# Antibody replacements against an ArnR1-like winged helix-turn-helix protein

The target is an ArnR1-like winged helix-turn-helix domain-containing protein from Candidatus Marsarchaeota group 2.

Target sequence: MGVVGEEEGGAYLKFRVKRWCGGRMRDTVEVAAALVEACMKGEAAHSTLRRRVGLNHESFAVYVEACTAAGLIARTPNGRYSATQRGARFLELQRLREHHIREAETLTEALLHTLTGSGAGQPGGHWWGHADPEWR

Starting antibody Fv, numbered sequentially along each chain: VH: QVQLQESGGGLVNLGGSMTLSCVASGFTFERYGMSWVRQTPEKTLELVAAISYQSLVTYYPDTLKGRVTISRDNAKKTLYLQMSSLNFEDTALYYCARSDSESFELAYWGQGTTVTVSS VL: DIELTQSPPSLPVSLGDQVSISCRSSQSVVDGDGDSLLHWYLQKPGQSPKLVIYKASNRASGVPDRFSGSGSGTDFTLKISRVAAEDLGLYFCSQSLQIPYTFGSGTKLEIK

Predicted complex (target, then binder):
């Protein structure tokens, strides 16, 4: 079953916790925000930022270039990077987005418990699957 | 019209603590980043703390980290600065200021509240 | 942090003079849209700072047209044609590109 055939757009992390043993992939916005956050700790060299964000060299170079071009981070004269005010705004928006995603997950769990835990399964009605979505 | 009014300053003993407040009116407070900026007796301006519009991002200078806290209550349209372990270098006039939503300049400042640290 | 170097630190004038104040940043203050996020403030005696020029060259609301700003990147100038008494006070430049906000050391515009 079921794979999830729904990785879209945000094919990013898709909250597939139960199907993702080992963790979830960060989406583009999450990685960009992590880069800004790493720069919020002070000016940092390219290699330090790559370790803080946890990317391979190729992916990191793409994100640094994109974030610099978008004005989320700034390259300093000594070859380090610093956070910008625009970047801090981006980071806040991602943190708000993350909060709303968690709220949606909590509501989804409550809705599923209501649907399954209300005793509707019968005969044989049982709560099936805690937190496991199913295909229908 | 935009108004910012600070309060809570005064004399405080070396090593003491205090909380400054800034009440905002005339604009949608929760849509703007806010900052505390102080002016030393030598008239130097320096950022003390900054907070994003929903409080999810804050900034403190390294020299102040651990002993200052910025916070806001968007429902009360009020900005706060808690300071502890005050020393003589904290003697200053403290302003709250509102960041522009697009270019971030500090376009509106309050009248300031004076903090004097004495022994 | 971005350092802002203002000059001169004091500028004695006669009313009606044309004056210029310089601000140089240690790093570019150009944002992703190409705007220079360098701003000018006037603090009159006993008052809080008031925005005069934002984004290098835009006058803030209510600021007379005798104030003009120019420059881009790292070198910026505030000019006042025909200085009036209400223009006297302490001028600061400031940048809003990088965290933290930083300010120039100030230029005192005062009567000779």
């Amino acid at each position: 079953m079921g794979v999830v055939g729904e990785e879209e757009g945000g094919a990013y992390l898709k909250f597939r916790v139960k199907r993702w043993c080992g963790g979830r992939m960060r989406d583009t916005v999450e990685v960009a925000a992590a880069l800004v956050e790493a720069c919020m700790k002070g000016e940092a060299a390219h290699s330090t930022l790559r370790r803080r964000v946890g990317l391979n060299h190729e992916s990191f170079a793409v994100y640094v270039e994109a974030c610099t071009a978008a004005g989320l981070i700034a390259r300093t004269p000594n070859g380090r990077y610093s956070a910008t005010q625009r970047g801090a705004r981006f980071l806040e928006l991602q943190r708000l987005r993350e909060h709303h995603i968690r709220e949606a997950e909590t509501l989804t769990e409550a809705l599923l418990h209501t649907l399954t835990g209300s005793g509707a399964g019968q005969p044989g009605g049982h709560w099936w699957g805690h937190a496991d979505p199913e295909w229908r | 019209q935009v108004q910012l009014q600070e309060s809570g300053g005064g004399l405080v003993n070396l090593g003491g603590s205090m909380t400054l407040s800034c009440v905002a009116s005339g604009f949608t407070f929760e849509r703007y980043g806010m900052s505390w900026v102080r002016q030393t007796p030598e008239k130097t301006l320096e950022l003390v703390a900054a907070i994003s519009y929903q409080s999810l991002v804050t900034y403190y200078p390294d020299t102040l980290k651990g002993r200052v806290t910025i916070s806001r209550d968007n429902a009360k349209k009020t900005l706060y600065l808690q300071m502890s372990s005050l020393n003589f270098e904290d003697t200053a006039l403290y302003y709250c200021a509102r960041s522009d939503s697009e270019s971030f300049e500090l376009a509106y400042w309050g009248q300031g509240t004076t903090v004097t640290v004495s022994s | 942090d971005i350092e802002l170097t203002q000059s001169p630190p004091s500028l004695p004038v006669s009313l009606g003079d044309q004056v210029s104040i310089s601000c140089r940043s240690s790093q570019s203050v150009v944002d992703g849209d190409g705007d220079s996020l360098l701003h000018w403030y006037l603090q009159k005696p006993g008052q809080s700072p008031k925005l005069v020029i934002y984004k290098a060259s835009n006058r803030a609301s209510g600021v007379p047209d005798r104030f003009s700003g120019s420059g881009s990147g790292t070198d910026f100038t505030l000019k006042i044609s025909r200085v009036a008494a209400e223009d006297l006070g302490l001028y600061f430049c400031s940048q809003s590109l990088q965290i933290p906000y930083t300010f120039g050391s100030g230029t005192k515009l005062e009567i000779k």

All structures, and all gains, losses or ties in binding, are computed rather than measured.

## Design 1: heavy G33D and Y53L

Heavy Gly33 (CDR-H1) has no steady contact. Heavy Tyr53 (CDR-H2) rests against target Glu92 and Leu96, with a backbone hydrogen bond to Glu92. How do these replacements affect predicted binding?

Result: Unfavourably; it suffers greatly. No reliable pose emerges. Losing the ring or adding a charge near acidic target Glu92 could be responsible. The starting antibody remains the working design.

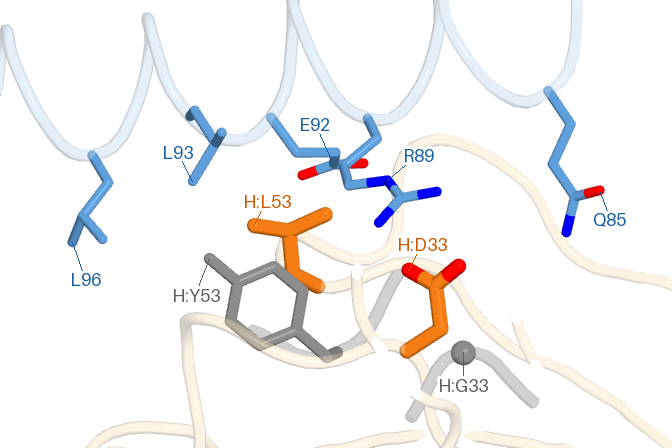
Heavy Y53L and G33D near target Arg89, Glu92 and Leu96, with old side chains gray, new ones orange and target residues blue. Only one of the repeated predictions is pictured each time, with dashes for its possible hydrogen bonds; the text counts only contacts that most of the models share.

## Design 2: heavy Q54I and V57W

In CDR-H2, heavy Gln54 touches target Leu96 and makes a backbone hydrogen bond to Glu92. Heavy Val57 lies against target Leu91 and Glu92. Would ordering this pair be expected to give a better binder?

Result: No, a far worse one. Its placement is uncertain, perhaps because tryptophan overfills the valine's space.

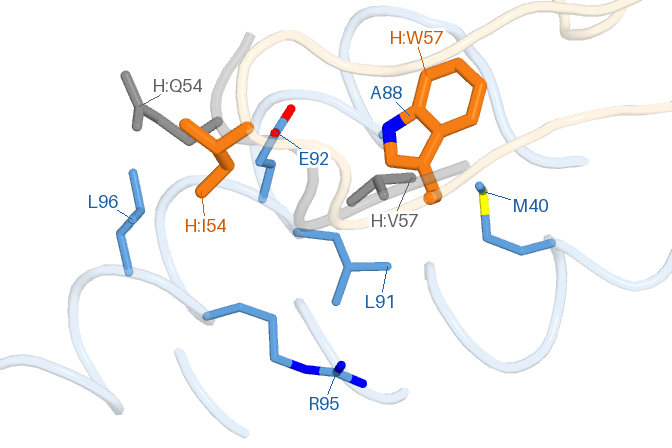
Heavy V57W and Q54I near target Leu91, Glu92 and Leu96.

## Design 3: heavy E30S and E105V

Neither heavy Glu30 (CDR-H1) nor heavy Glu105 (CDR-H3) steadily touches the target. Is this variant predicted to bind less well than the working design?

Result: No, it binds better in the model and becomes the working design. Neither new residue makes steady contact, so contacts do not explain the gain. Removing two negative charges may ease the approach to target Glu92.

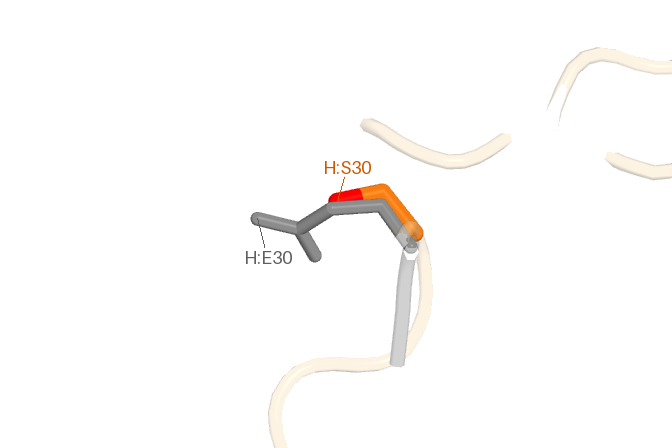
Heavy E30S, with no target residue close enough to draw.

## Design 4: heavy L56P and light I99N

Heavy Leu56 (CDR-H2) meets target Glu92, Arg95 and Leu96, with a backbone hydrogen bond to Arg95. Light Ile99 (CDR-L3) contacts target Met40, Thr84 and Gln85 and pairs backbones with Ala83. What is the predicted effect on binding?

Result: Strongly unfavourable. The model finds no dependable pose. Proline removes a backbone hydrogen-bond donor and asparagine makes a hydrophobic contact polar; either could hurt.

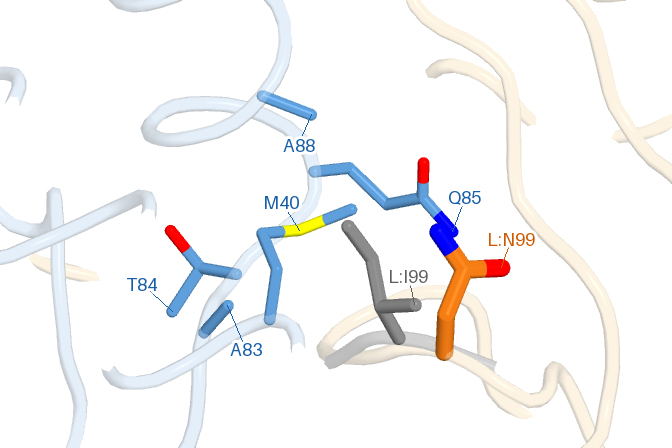
Light I99N, overlaid on the earlier pose, near target Met40, Ala83 and Thr84.

## Design 5: heavy R31K and S52G

Heavy Arg31 (CDR-H1) has no steady contact, while heavy Ser52 (CDR-H2) touches and hydrogen-bonds to target Glu92. Should ordering these replacements give a better binder?

Result: Yes, a better predicted binder, and both carry forward. Heavy Lys31 makes no steady contact and Gly52 only grazes target Glu92. However, heavy Ser55 gains a backbone hydrogen bond to target Glu92, light Gln98 gains one to target Gln85, and heavy Tyr53 shifts from target Leu96 to Leu93. Glycine may let the loop settle around the glutamate, though its effect is not isolated.

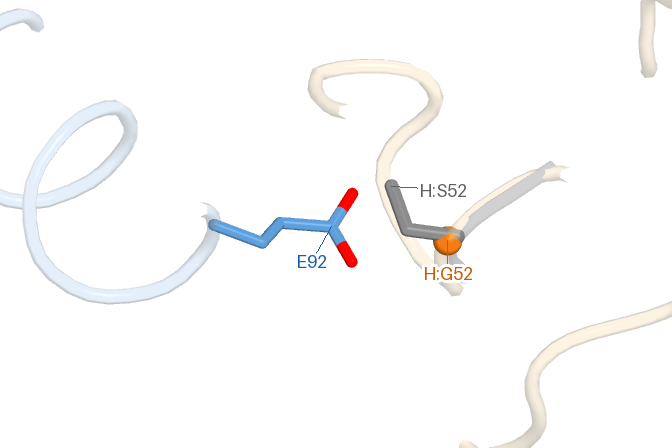
Heavy S52G beside target Glu92.

## Design 6: heavy G52S and S101H

Heavy Gly52 brushes target Glu92, and heavy Ser101 (CDR-H3) makes a backbone hydrogen bond to target Arg89. Does the model have this variant binding less well?

Result: Yes, far less well, without a trustworthy pose. Earlier designs accommodate heavy Ser52, so suspicion falls on the bulkier histidine.

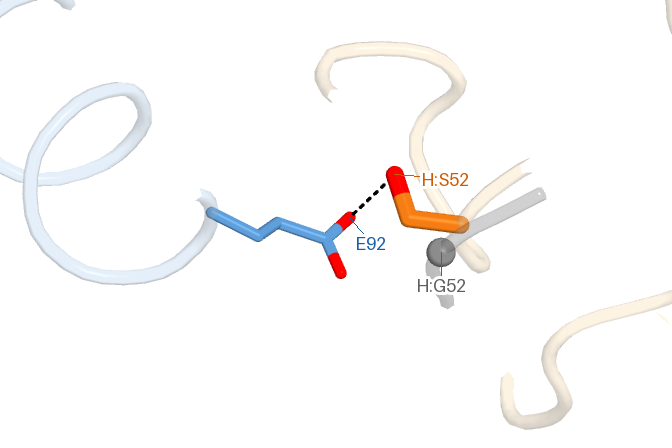
Heavy G52S beside target Glu92.

## Design 7: heavy G52Q and L56R

Heavy Gly52 skims target Glu92. Heavy Leu56 contacts target Glu92, Arg95 and Leu96, with backbone hydrogen bonds to the first two. How does predicted binding respond?

Result: Very unfavourably. No convincing pose appears. Glutamine may crowd the loop, and arginine may be repelled by target Arg95.

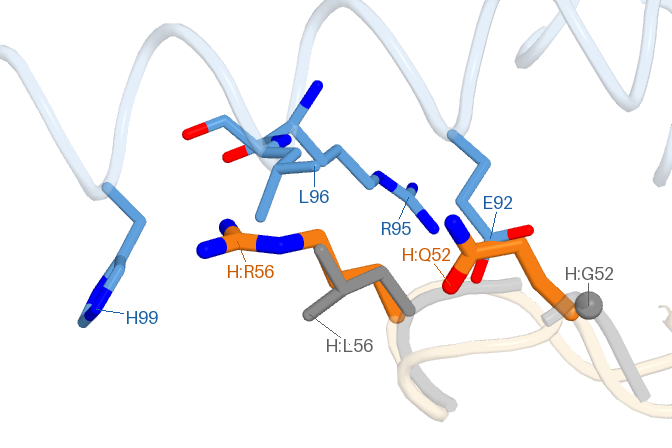
Heavy L56R and G52Q, overlaid on the earlier pose, near target Glu92, Arg95 and Leu96.

## Design 8: heavy Y53F and light L97F

Heavy Tyr53 touches target Glu92 and Leu93, with a backbone hydrogen bond to Glu92. Light Leu97 (CDR-L3) pairs backbones with target Gln85. Would this order be expected to deliver a better binder?

Result: Yes, a better one in the prediction, and it becomes the working design. Both backbone bonds persist. Heavy Phe53 adds target Arg89 and Leu96 to its contacts, while light Phe97 reaches target Ala74 and Thr84. Both rings plausibly bury more nonpolar surface, though their contributions cannot be separated.

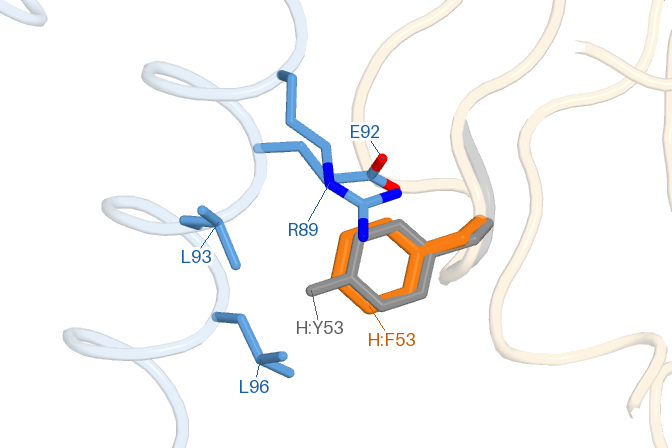
Heavy Y53F among target Arg89, Glu92, Leu93 and Leu96.

## Design 9: heavy G52S and light Y101W

Heavy Gly52 lightly touches target Glu92, and light Tyr101 (CDR-L3) leans on target Gln85. Is weaker binding predicted?

Result: Yes, much weaker, and the pose is unresolved. Tryptophan may be too large, although restoring serine could also undo the earlier loop adjustment.

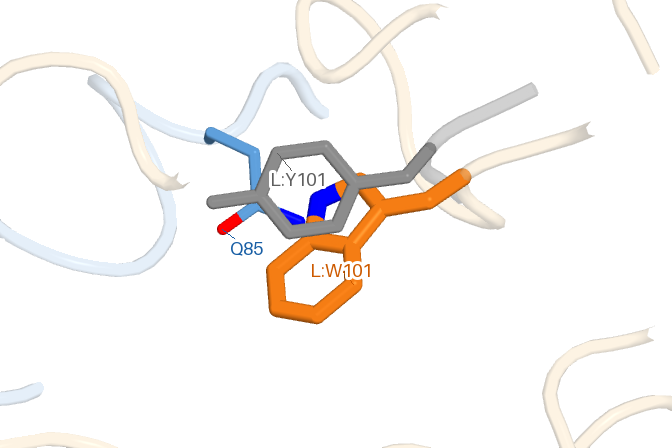
Light Y101W beside target Gln85.

## Design 10: heavy S55G and light G32R

Heavy Ser55 (CDR-H2) makes a backbone hydrogen bond to target Glu92. Light Gly32 (CDR-L1) grazes target Ala69, Ala70, Gly71 and Arg86. What happens to modelled binding?

Result: It suffers badly, with no reliable placement. Arginine may be cramped and repelled by target Arg86, while glycine may loosen CDR-H2.

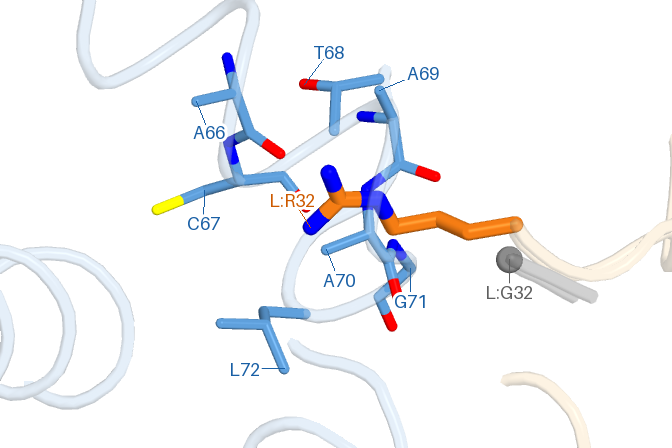
Light G32R, overlaid on the earlier pose, near target Ala69, Ala70 and Gly71.

## Design 11: heavy V57P and light I99M

Heavy Val57 contacts target Leu91 and Glu92. Light Ile99 nestles against target Met40, Ala83, Thr84 and Gln85, pairing backbones with Ala83. Is this pair worth ordering for better predicted binding?

Result: No, it is modelled as far worse. The pose is doubtful. Proline could distort CDR-H2, or flexible methionine could fit less snugly than branched isoleucine.

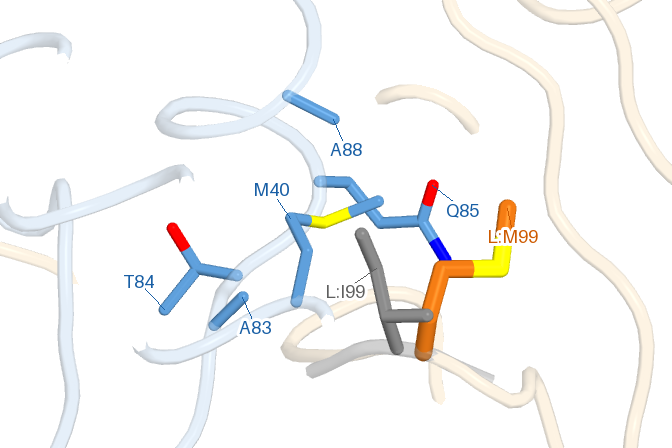
Light I99M, overlaid on the earlier pose, near target Met40, Ala83 and Gln85.

## Design 12: heavy F53L and F104S

Heavy Phe53 covers target Arg89, Glu92, Leu93 and Leu96, with a backbone hydrogen bond to Glu92. Heavy Phe104 (CDR-H3) lies on target Gln85, Arg86 and Arg89. Is the variant expected to bind less well?

Result: Yes, far less well. No credible pose remains, probably because removing two rings sacrifices much packing against the target helix.

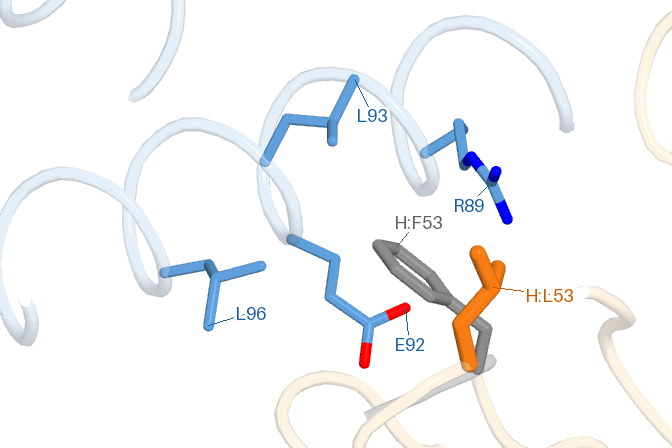
Heavy F53L, overlaid on the earlier pose, near target Arg89, Glu92, Leu93 and Leu96.

## Design 13: heavy G52I and L56P

Heavy Gly52 just reaches target Glu92. Heavy Leu56 touches target Leu96 and both contacts and backbone-bonds to Glu92 and Arg95. How is binding predicted to change?

Result: Very unfavourably. The model cannot settle on a pose. Added bulk and a lost backbone donor could each disrupt the loop around target Glu92.

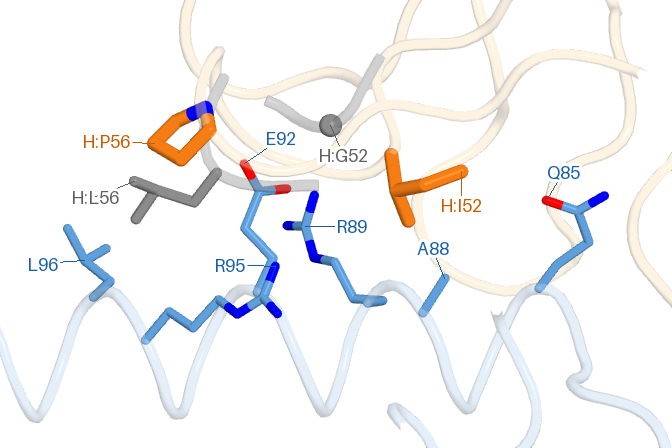
Heavy L56P and G52I, overlaid on the earlier pose, near target Glu92, Arg95 and Leu96.

## Design 14: heavy S55P and light G32N

Heavy Ser55 has a backbone hydrogen bond to target Glu92, while light Gly32 skirts target Ala69, Ala70, Gly71 and Arg86. Would ordering this give a better predicted binder?

Result: No, a much worse one, with no dependable pose. Proline cannot donate a backbone hydrogen bond, and asparagine may lack room.

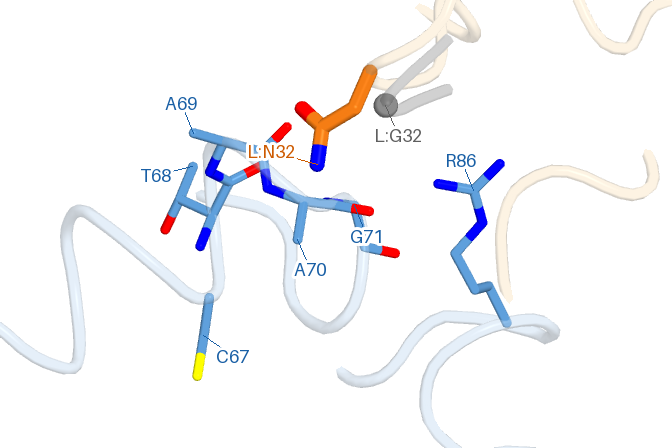
Light G32N, overlaid on the earlier pose, near target Ala70, Gly71 and Arg86.

## Design 15: light G32A and Y101P

Light Gly32 brushes target Ala69, Ala70, Gly71 and Arg86, and light Tyr101 rests on target Gln85. Does predicted binding weaken?

Result: No, it is about the same, and the working design stays. Light Ala32 settles against target Ala70, while light Pro101 hardly reaches target Gln85. Light Ser96 gains a backbone hydrogen bond to that glutamine as light Gln98 loses one. Small gains and losses may cancel.

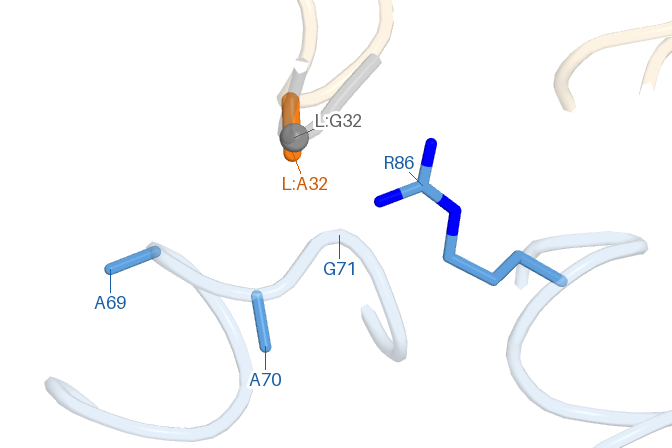
Light G32A near target Ala69, Ala70, Gly71 and Arg86.

## Design 16: heavy F53V and light D33N

Heavy Phe53 spans target Arg89, Glu92, Leu93 and Leu96, with a backbone hydrogen bond to Glu92. Light Asp33 (CDR-L1) forms a salt bridge with target Arg86. What is the computed effect on binding?

Result: Unfavourable; binding suffers. Heavy Val53 keeps only the backbone bond, and light Asn33 scarcely touches target Arg86. Lost packing and lost charge pairing probably both matter.

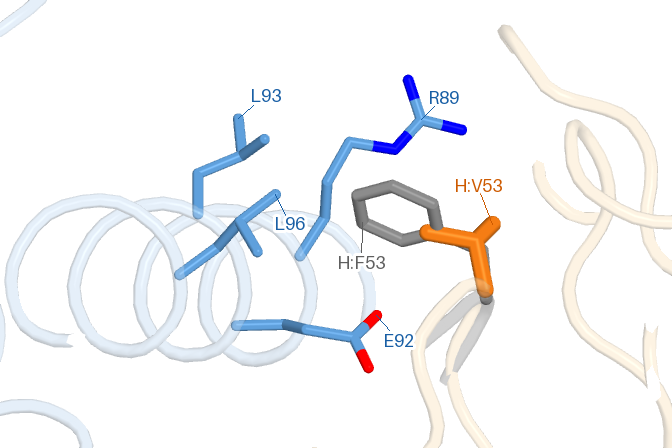
Heavy F53V near target Arg89, Glu92, Leu93 and Leu96.

## What the target wants

Design 8 is the best overall, with a confidently modelled interface and far better predicted binding than the start. It carries heavy E30S, R31K, S52G, Y53F and E105V, plus light L97F.

Final sequence: VH: QVQLQESGGGLVNLGGSMTLSCVASGFTFSKYGMSWVRQTPEKTLELVAAIGFQSLVTYYPDTLKGRVTISRDNAKKTLYLQMSSLNFEDTALYYCARSDSESFVLAYWGQGTTVTVSS VL: DIELTQSPPSLPVSLGDQVSISCRSSQSVVDGDGDSLLHWYLQKPGQSPKLVIYKASNRASGVPDRFSGSGSGTDFTLKISRVAAEDLGLYFCSQSFQIPYTFGSGTKLEIK

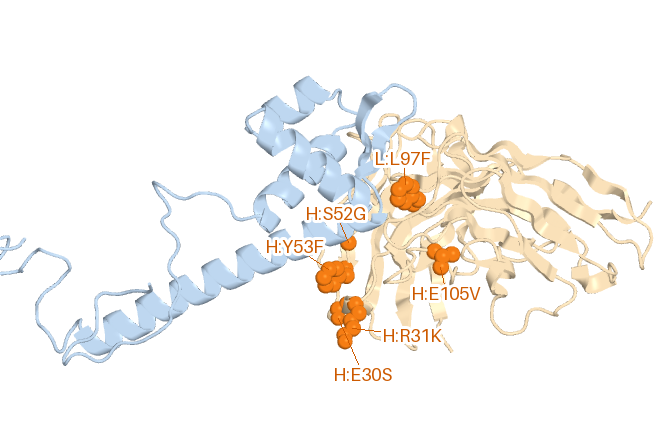
The final complex, with the target pale blue, the binder pale orange and changed side chains as orange spheres.

The predictions favor gripping the target helix that runs through Gln85 to Leu96. In the heavy chain, that means backbone hydrogen bonds from positions 53–56 to target Glu92, glycine at 52, phenylalanine at 53 and 104, and medium-sized hydrophobic side chains at 56 and 57. Uncharged residues at heavy 30 and 105 are also favored.

In the light chain, the predictions favor aspartates at 31 and 33 facing target Arg86, and glycine or alanine at 32. Light Phe97 and Ile99 supply nonpolar packing and pair backbones with target Gln85 and Ala83, respectively. The ring at light 101 appears dispensable, at least alongside Ala32.

The predictions argue against proline at heavy 55–57, bulk at heavy 52 or light 32, shrinking the heavy-chain phenylalanines, and replacing light Ile99 or Asp33. Because every design changes two residues, each single-position preference remains an inference.